Side-chain changes in a minibinder against an Oscillospiraceae DNA primase

The starting design was a helical minibinder of 77 residues, modelled with its first and fourth helices against strands and loops of a DNA primase sequence from Oscillospiraceae. All structures and binding effects described here were computed, not measured.

Target: MYRHYPEELIEEIRISNDILSVVGEYVKLERKGKNYFGLCPFHSEKTPSFSVDPSKQLYYCFGCGKGGSVIQFVMDAENLDYIEAIKLLAERARIQLPEGSSEEERNIARKSRSF

Starting design: GDDEALEALIMKGIKEFAKNHPEIFKEMMGIVKEAKKDGDKKLSEEALEELAKGLDPKEAPQFDFIYDFMVEKEMED

Predicted starting complex, target first:
């Protein structure tokens, strides 16, 4: 939809939002070897097949096949598009975004407050 | 228990991946065996990154976790 943000800024936002910290707000994670496992928040299961790799900052669910970076996780967990997820993560990390879509920023802020 | 069920799900995903990407899986297993021989992990990671370029970006997370699982399995032996 929009590519208003430089890749350096997006990378700063991704780095500032550790995937274990973000995912840990939704999923109880337990360490198993180098990775962490828990019950997937995106489908019903009894086996904790949702995995997080903190060194690569990736997640993958062996039960439903969803996976990606912290940005994709927030998109799926909050039902947001890419730009909305970036704005939410920037706010979480207290990173200012360039002005360009003030109405979209206000809309995202309202959605973030209702969670 | 839960560990046995989790391993079964992971093994199912590995078998499916190997069917869909037999050459990539073969190359990955070569890298896994080099990691077990106490080779330079940095060189192994560079080889993995190059190998992953042959995958659809959405498959990269699955590939990453399969590699880690297989390394852990080889270390048990």
């Amino acid at each position: 939809m929009y590519r208003h943000y430089p890749e350096e800024l997006i990378e700063e936002i991704r780095i500032s939002n550790d995937i274990l910290s973000v995912v840990g707000e939704y999923v109880k994670l337990e360490r198993k070897g180098k990775n962490y496992f828990g019950l997937c928040p995106f489908h019903s299961e009894k086996t904790p097949s949702f995995s997080v790799d903190p060194s690569k900052q990736l997640y993958y669910c062996f039960g439903c096949g969803k996976g990606g970076s912290v940005i994709q996780f927030v998109m799926d967990a909050e039902n947001l598009d890419y730009i909305e997820a970036i704005k939410l993560l920037a706010e979480r990390a207290r990173i200012q975004l360039p002005e360009g879509s003030s109405e979209e920023e206000r809309n995202i802020a309202r959605k973030s407050r209702s969670f | 228990g839960d560990d046995e069920a989790l391993e079964a799900l992971i093994m199912k995903g590995i078998k499916e991946f190997a069917k869909n990407h037999p050459e990539i899986f073969k190359e990955m297993m070569g890298i896994v065996k080099e990691a077990k021989k106490d080779g330079d992990k940095k060189l192994s990671e560079e080889a993995l990154e190059e190998l992953a370029k042959g995958l659809d970006p959405k498959e990269a997370p699955q590939f990453d976790f399969i590699y880690d699982f297989m390394v852990e399995k080889e270390m048990e032996d």

In the binder's fourth helix, Phe65 lay across target Asn35, Ser51 to Asp53, Leu58 to Tyr60 and Phe62, while binder Asp64 and Asp68 sat near target Asp53. In the first helix, Leu6, Leu9 and Ile10 met target Phe37, Thr47, Ser49 and Phe62, and binder Asp3 formed a salt bridge with target Lys32.

The first variant, K41Y with F65I, was predicted to be a worse binder. Replacing Lys41 in the third helix removed a like charge near target Lys34, but the tyrosine found no stable partner. The smaller Ile65 reached only target Tyr59, Tyr60 and Phe62, and this reduced coverage may have outweighed the charge relief.

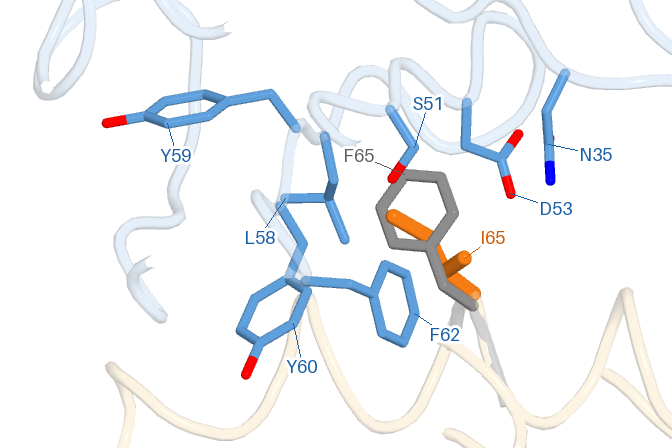
F65I near target Ser51, Tyr59, Tyr60 and Phe62, with the old side chain gray, the new one orange and target residues blue. These views use one predicted model apiece and draw its polar contacts as dashes; the text counts only contacts that most of the models share.

Introducing P57L, F65I and E72D into the binder's fourth helix lowered its predicted affinity. Pro57 had lacked a lasting contact, and Glu72 had only grazed target Gly33 and Lys34. The variant could not be placed reliably, so the cause remained unclear.

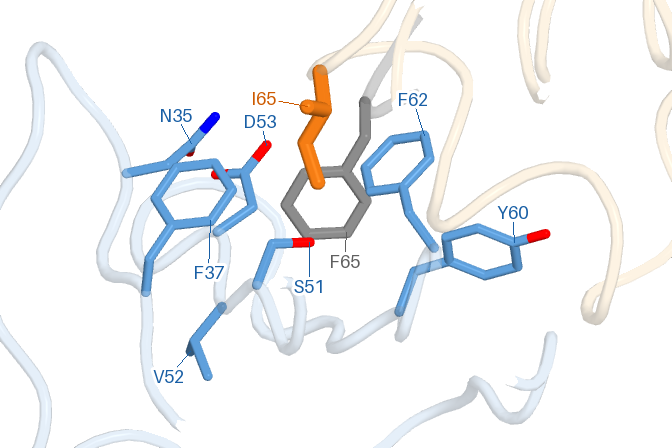
F65I near target Ser51, Val52, Tyr60 and Phe62.

The changes L9M, D64E and E72F were made together, and the computed outcome was a decline. Binder Leu9 had rested on target Thr47, and Asp64 on target Lys56 and Leu58. Glutamate retained the negative charge that had faced target Asp53, but no dependable model emerged to show which change mattered.

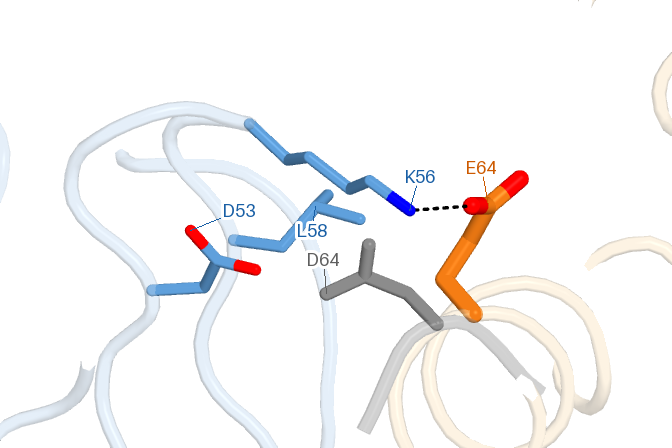
D64E near target Asp53, Lys56 and Leu58.

The predicted effect of K41D and F65K, judged against the running best, was a large reduction in binding. The binding mode was uncertain. An acid at binder position 41 could in principle suit target Lys34, but lysine at 65 put a charge where a ring had covered a largely uncharged surface, a plausible cost.

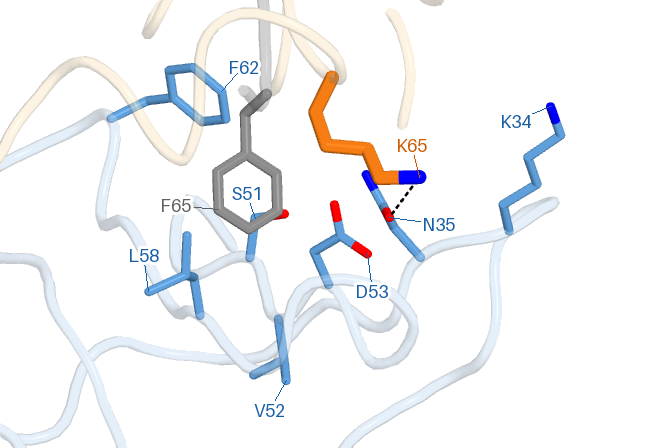
F65K near target Ser51, Val52, Leu58 and Phe62.

Introduced together, L6E and K41I gave a weaker predicted affinity, with no trustworthy placement on the target. Binder Leu6 had lain against target Phe37 and Ser49, where a carboxylate would probably be a poor substitute for a hydrophobic side chain.

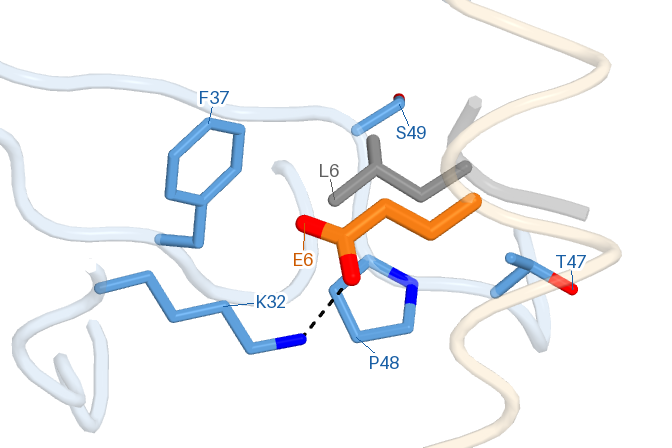
L6E near target Phe37 and Ser49.

After D64Y and F65I, the binder showed a large predicted gain in affinity and became the running best. Tyr64 kept the contacts with target Lys56 and Leu58 while removing a negative charge beside target Asp53. Ile65 sat on target Ser51, Asp53, Tyr59, Tyr60 and Phe62, and binder Ile10 gained target Phe37. Because F65I had fared worse with other partners, the tyrosine or the pairing probably mattered, although neither change was tested alone.

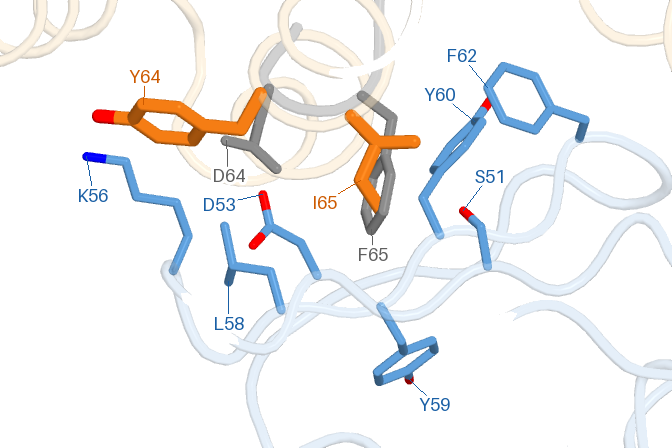
D64Y and F65I near target Asp53, Lys56, Leu58, Tyr60 and Phe62.

The variant carrying L9M, E49K and E72Y was expected to bind less well. Met9 exchanged target Phe62 for Thr47 and Ser49, and binder position 49 stayed out of contact. Tyr72 lost the hydrogen bond that glutamate had made to the backbone of target Lys34. These losses may have outweighed a new salt bridge between binder Asp68 and target Lys56.

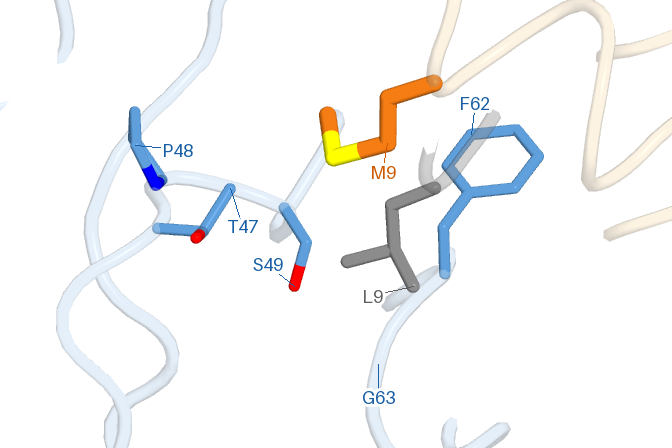
L9M near target Thr47, Ser49 and Phe62.

Introducing P61A and D68N raised the predicted affinity, and both were carried forward. Ala61 touched target Leu58, while binder Lys58 took up the proline's contacts with target Tyr60 and Gly67. Asn68 kept a hydrogen bond to target Asn35 and added one to target Asp53. An amide can donate to the carboxylate that aspartate would repel, which may explain part of the gain.

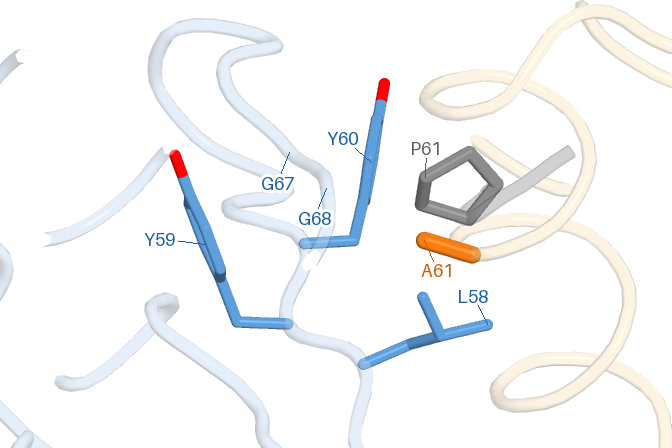
P61A near target Leu58, Tyr60 and Gly67.

With I66M, F69W and E74A in the fourth helix, the computed outcome was an improvement, making this the running best. The contacts did not explain it. Met66 lost the isoleucine's contact with target Phe62, Trp69 only brushed target Asn35 as phenylalanine had, and position 74 remained out of contact.

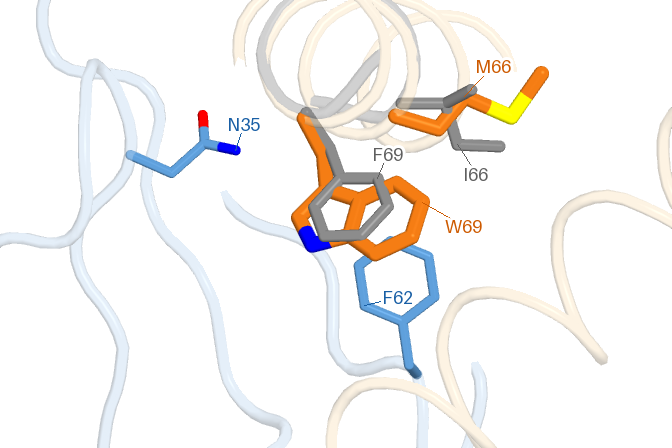
I66M and F69W near target Asn35 and Phe62.

The predicted effect of L6V and E45D was roughly neutral, and neither was retained. Val6 kept target Phe37 and Thr47, trading Lys32 and Ser49 for Pro48. The shorter Asp45 in the third helix lost a salt bridge to target Lys56, suggesting that this pairing was dispensable.

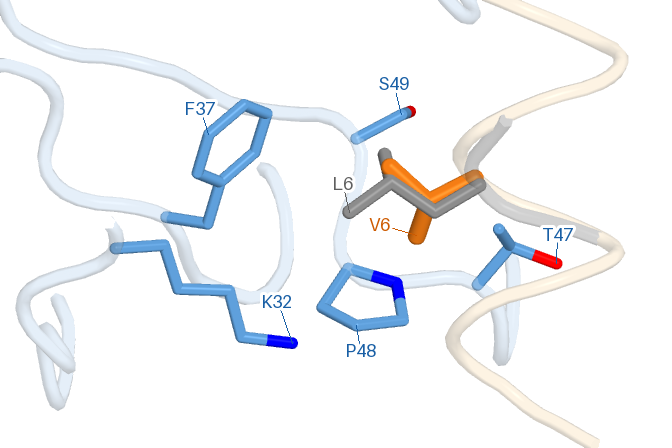
L6V near target Phe37, Thr47 and Pro48.

Placed in the binder, A61D and Q62S compromised its modelled affinity. Asp61 left target Leu58 for Tyr60 and a hydrogen bond to the backbone of target Gly68, while Ser62 stayed on target Tyr60. Binder Lys58 lost target Tyr60 and binder Ile65 lost target Tyr59, so the new polar contact may not have repaid the disturbed packing.

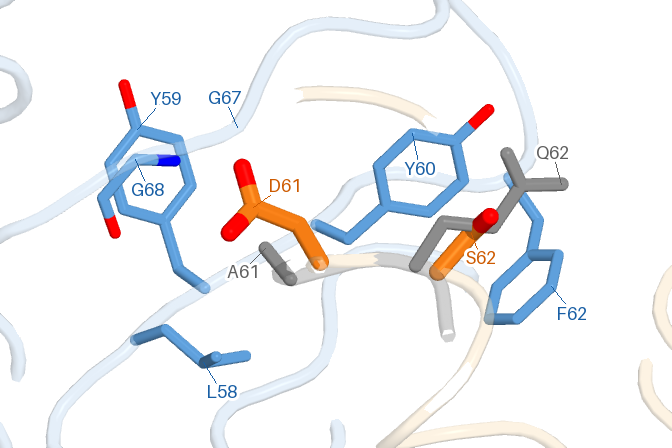
A61D and Q62S near target Leu58, Tyr60 and Gly68.

After I10L, Q62E and Y64L, the binder showed a predicted loss relative to the running best. Glu62 still touched target Tyr60, but Leu10 no longer reached target Phe37 and Leu64 no longer reached target Leu58. Thinner hydrophobic packing in both helices was a likely explanation.

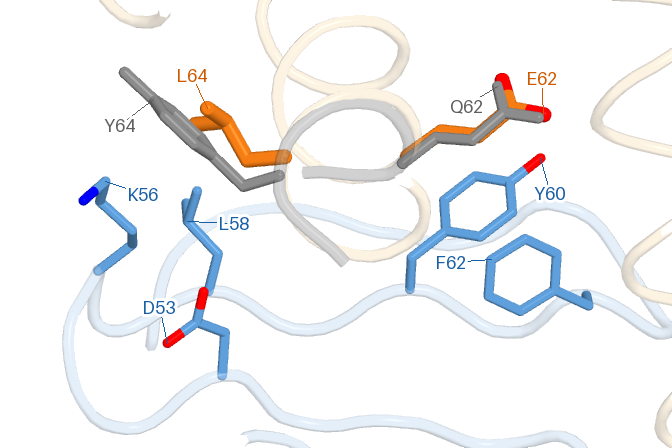
Y64L and Q62E near target Lys56, Leu58 and Tyr60.

The combination of A60L and N68Y was predicted to be a much worse binder. Leu60 made fuller contact with target Leu58 than alanine had, but Tyr68 gave up the hydrogen bonds to target Asn35 and Asp53 and only skimmed the surface. Binder Ile65 also lost its backbone hydrogen bond to target Asn35. The ring was probably too bulky for this polar site.

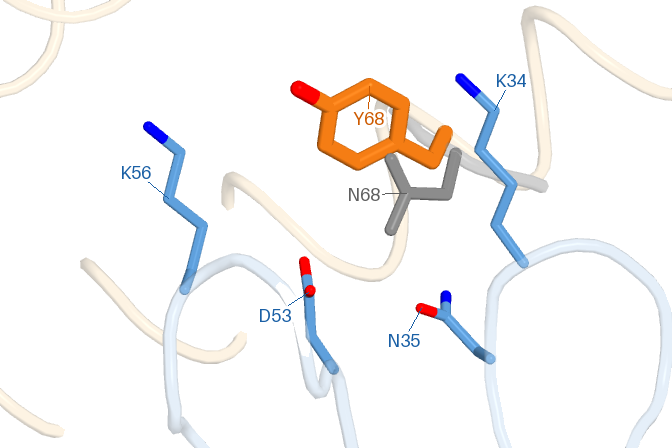
N68Y near target Lys34, Asn35, Asp53 and Lys56.

Introducing I10T and I65Q sharply lowered the predicted affinity. Thr10 kept target Phe62 but lost Phe37. Gln65 hydrogen-bonded to target Asn35 and Ser51 while giving up target Val52, Asp53, Tyr59 and Tyr60. The polar replacements apparently could not make up for the lost nonpolar contact.

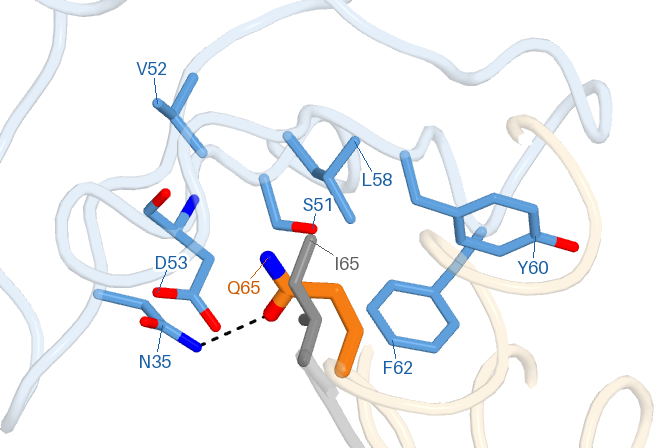
I65Q near target Asn35, Ser51, Tyr60 and Phe62.

The changes Q62K, I65M and E72V brought a computed decline. Lys62 stayed on target Tyr60, and Val72 lost touch with target Gly33. Met65 gained target Leu58 but lost target Tyr60 and the backbone hydrogen bond to target Asn35, hinting that shape mattered here as well as hydrophobicity.

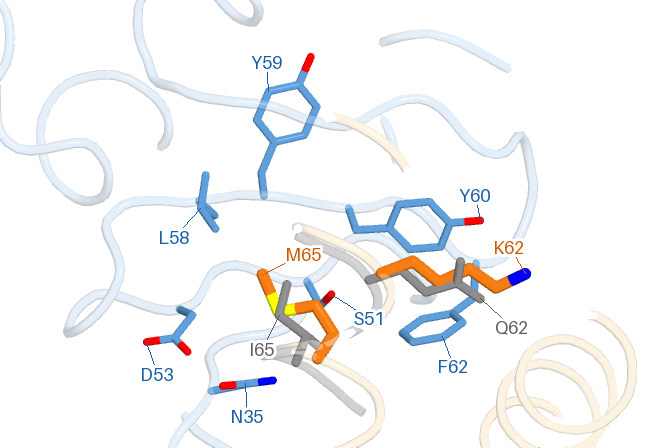
I65M and Q62K near target Asn35, Leu58, Tyr60 and Phe62.

The effect of K58N and E72R on predicted binding was about neutral, and the running best stood. Binder Asn58 replaced packing against target Tyr60 and Lys66 with hydrogen bonds to the backbone of target Gly65 and Gly67, possibly an even exchange. Arg72 shifted from target Gly33 to Lys32.

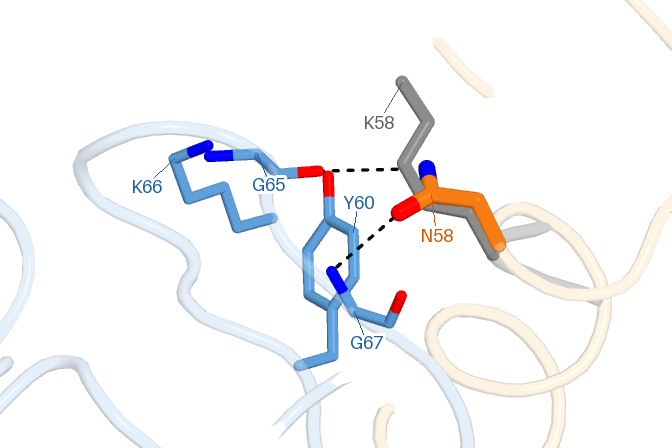
K58N near target Tyr60, Gly65, Lys66 and Gly67.

Introduced together, I10F and Q62I gave a reduced predicted affinity. Phe10 still met target Phe37 and Phe62, and Ile62 still met target Tyr60. However, binder Leu6 lost target Lys32 and binder Ile65 lost target Asp53, so the new side chains may have slightly displaced the helices.

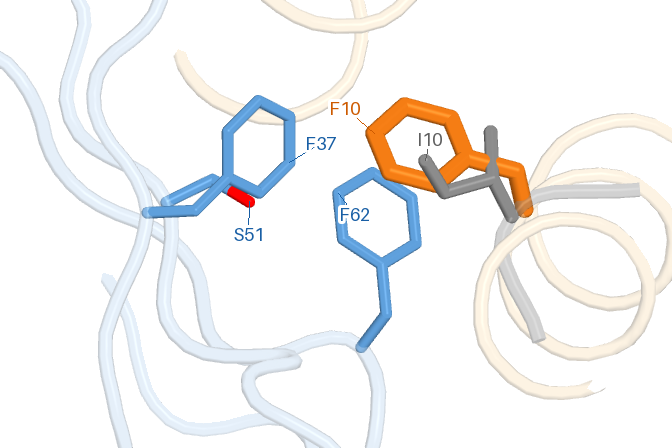
I10F near target Phe37, Ser51 and Phe62.

The best design overall carried P61A, D64Y, F65I, I66M, D68N, F69W and E74A. It was predicted to bind far better than the start, with a confidently modelled interface.

Final design: GDDEALEALIMKGIKEFAKNHPEIFKEMMGIVKEAKKDGDKKLSEEALEELAKGLDPKEAAQFYIMYNWMVEKAMED

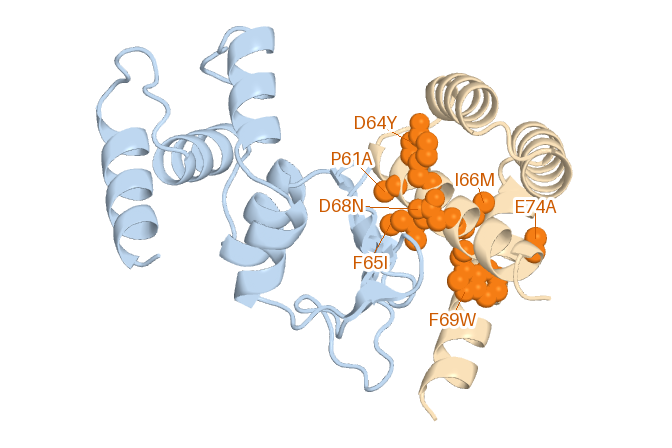
The final complex, with the target pale blue, the binder pale orange and side chains that differ from the start as orange spheres.

Although every variant combined changes, the predictions favored a hydrophobic center with neutral neighbors around target Asp53. At binder position 65, they favored isoleucine over the target's Ser51, Val52, Tyr59, Tyr60 and Phe62, provided Tyr64 lay alongside on target Lys56 and Leu58. They also favored a small alanine at binder position 61 and asparagine at 68, bridging target Asn35 and Asp53. In the first helix, they favored aliphatic side chains on target Phe37: leucine or valine at 6 and isoleucine at 10. Binder Met66, Trp69 and Ala74 were favored as a group for unclear reasons, while positions 45, 58 and 72 tolerated some changes. The predictions argued against acids at binder positions 6, 61, 64 and 68, polar or charged side chains at 65, and an aromatic ring at 10 or 68.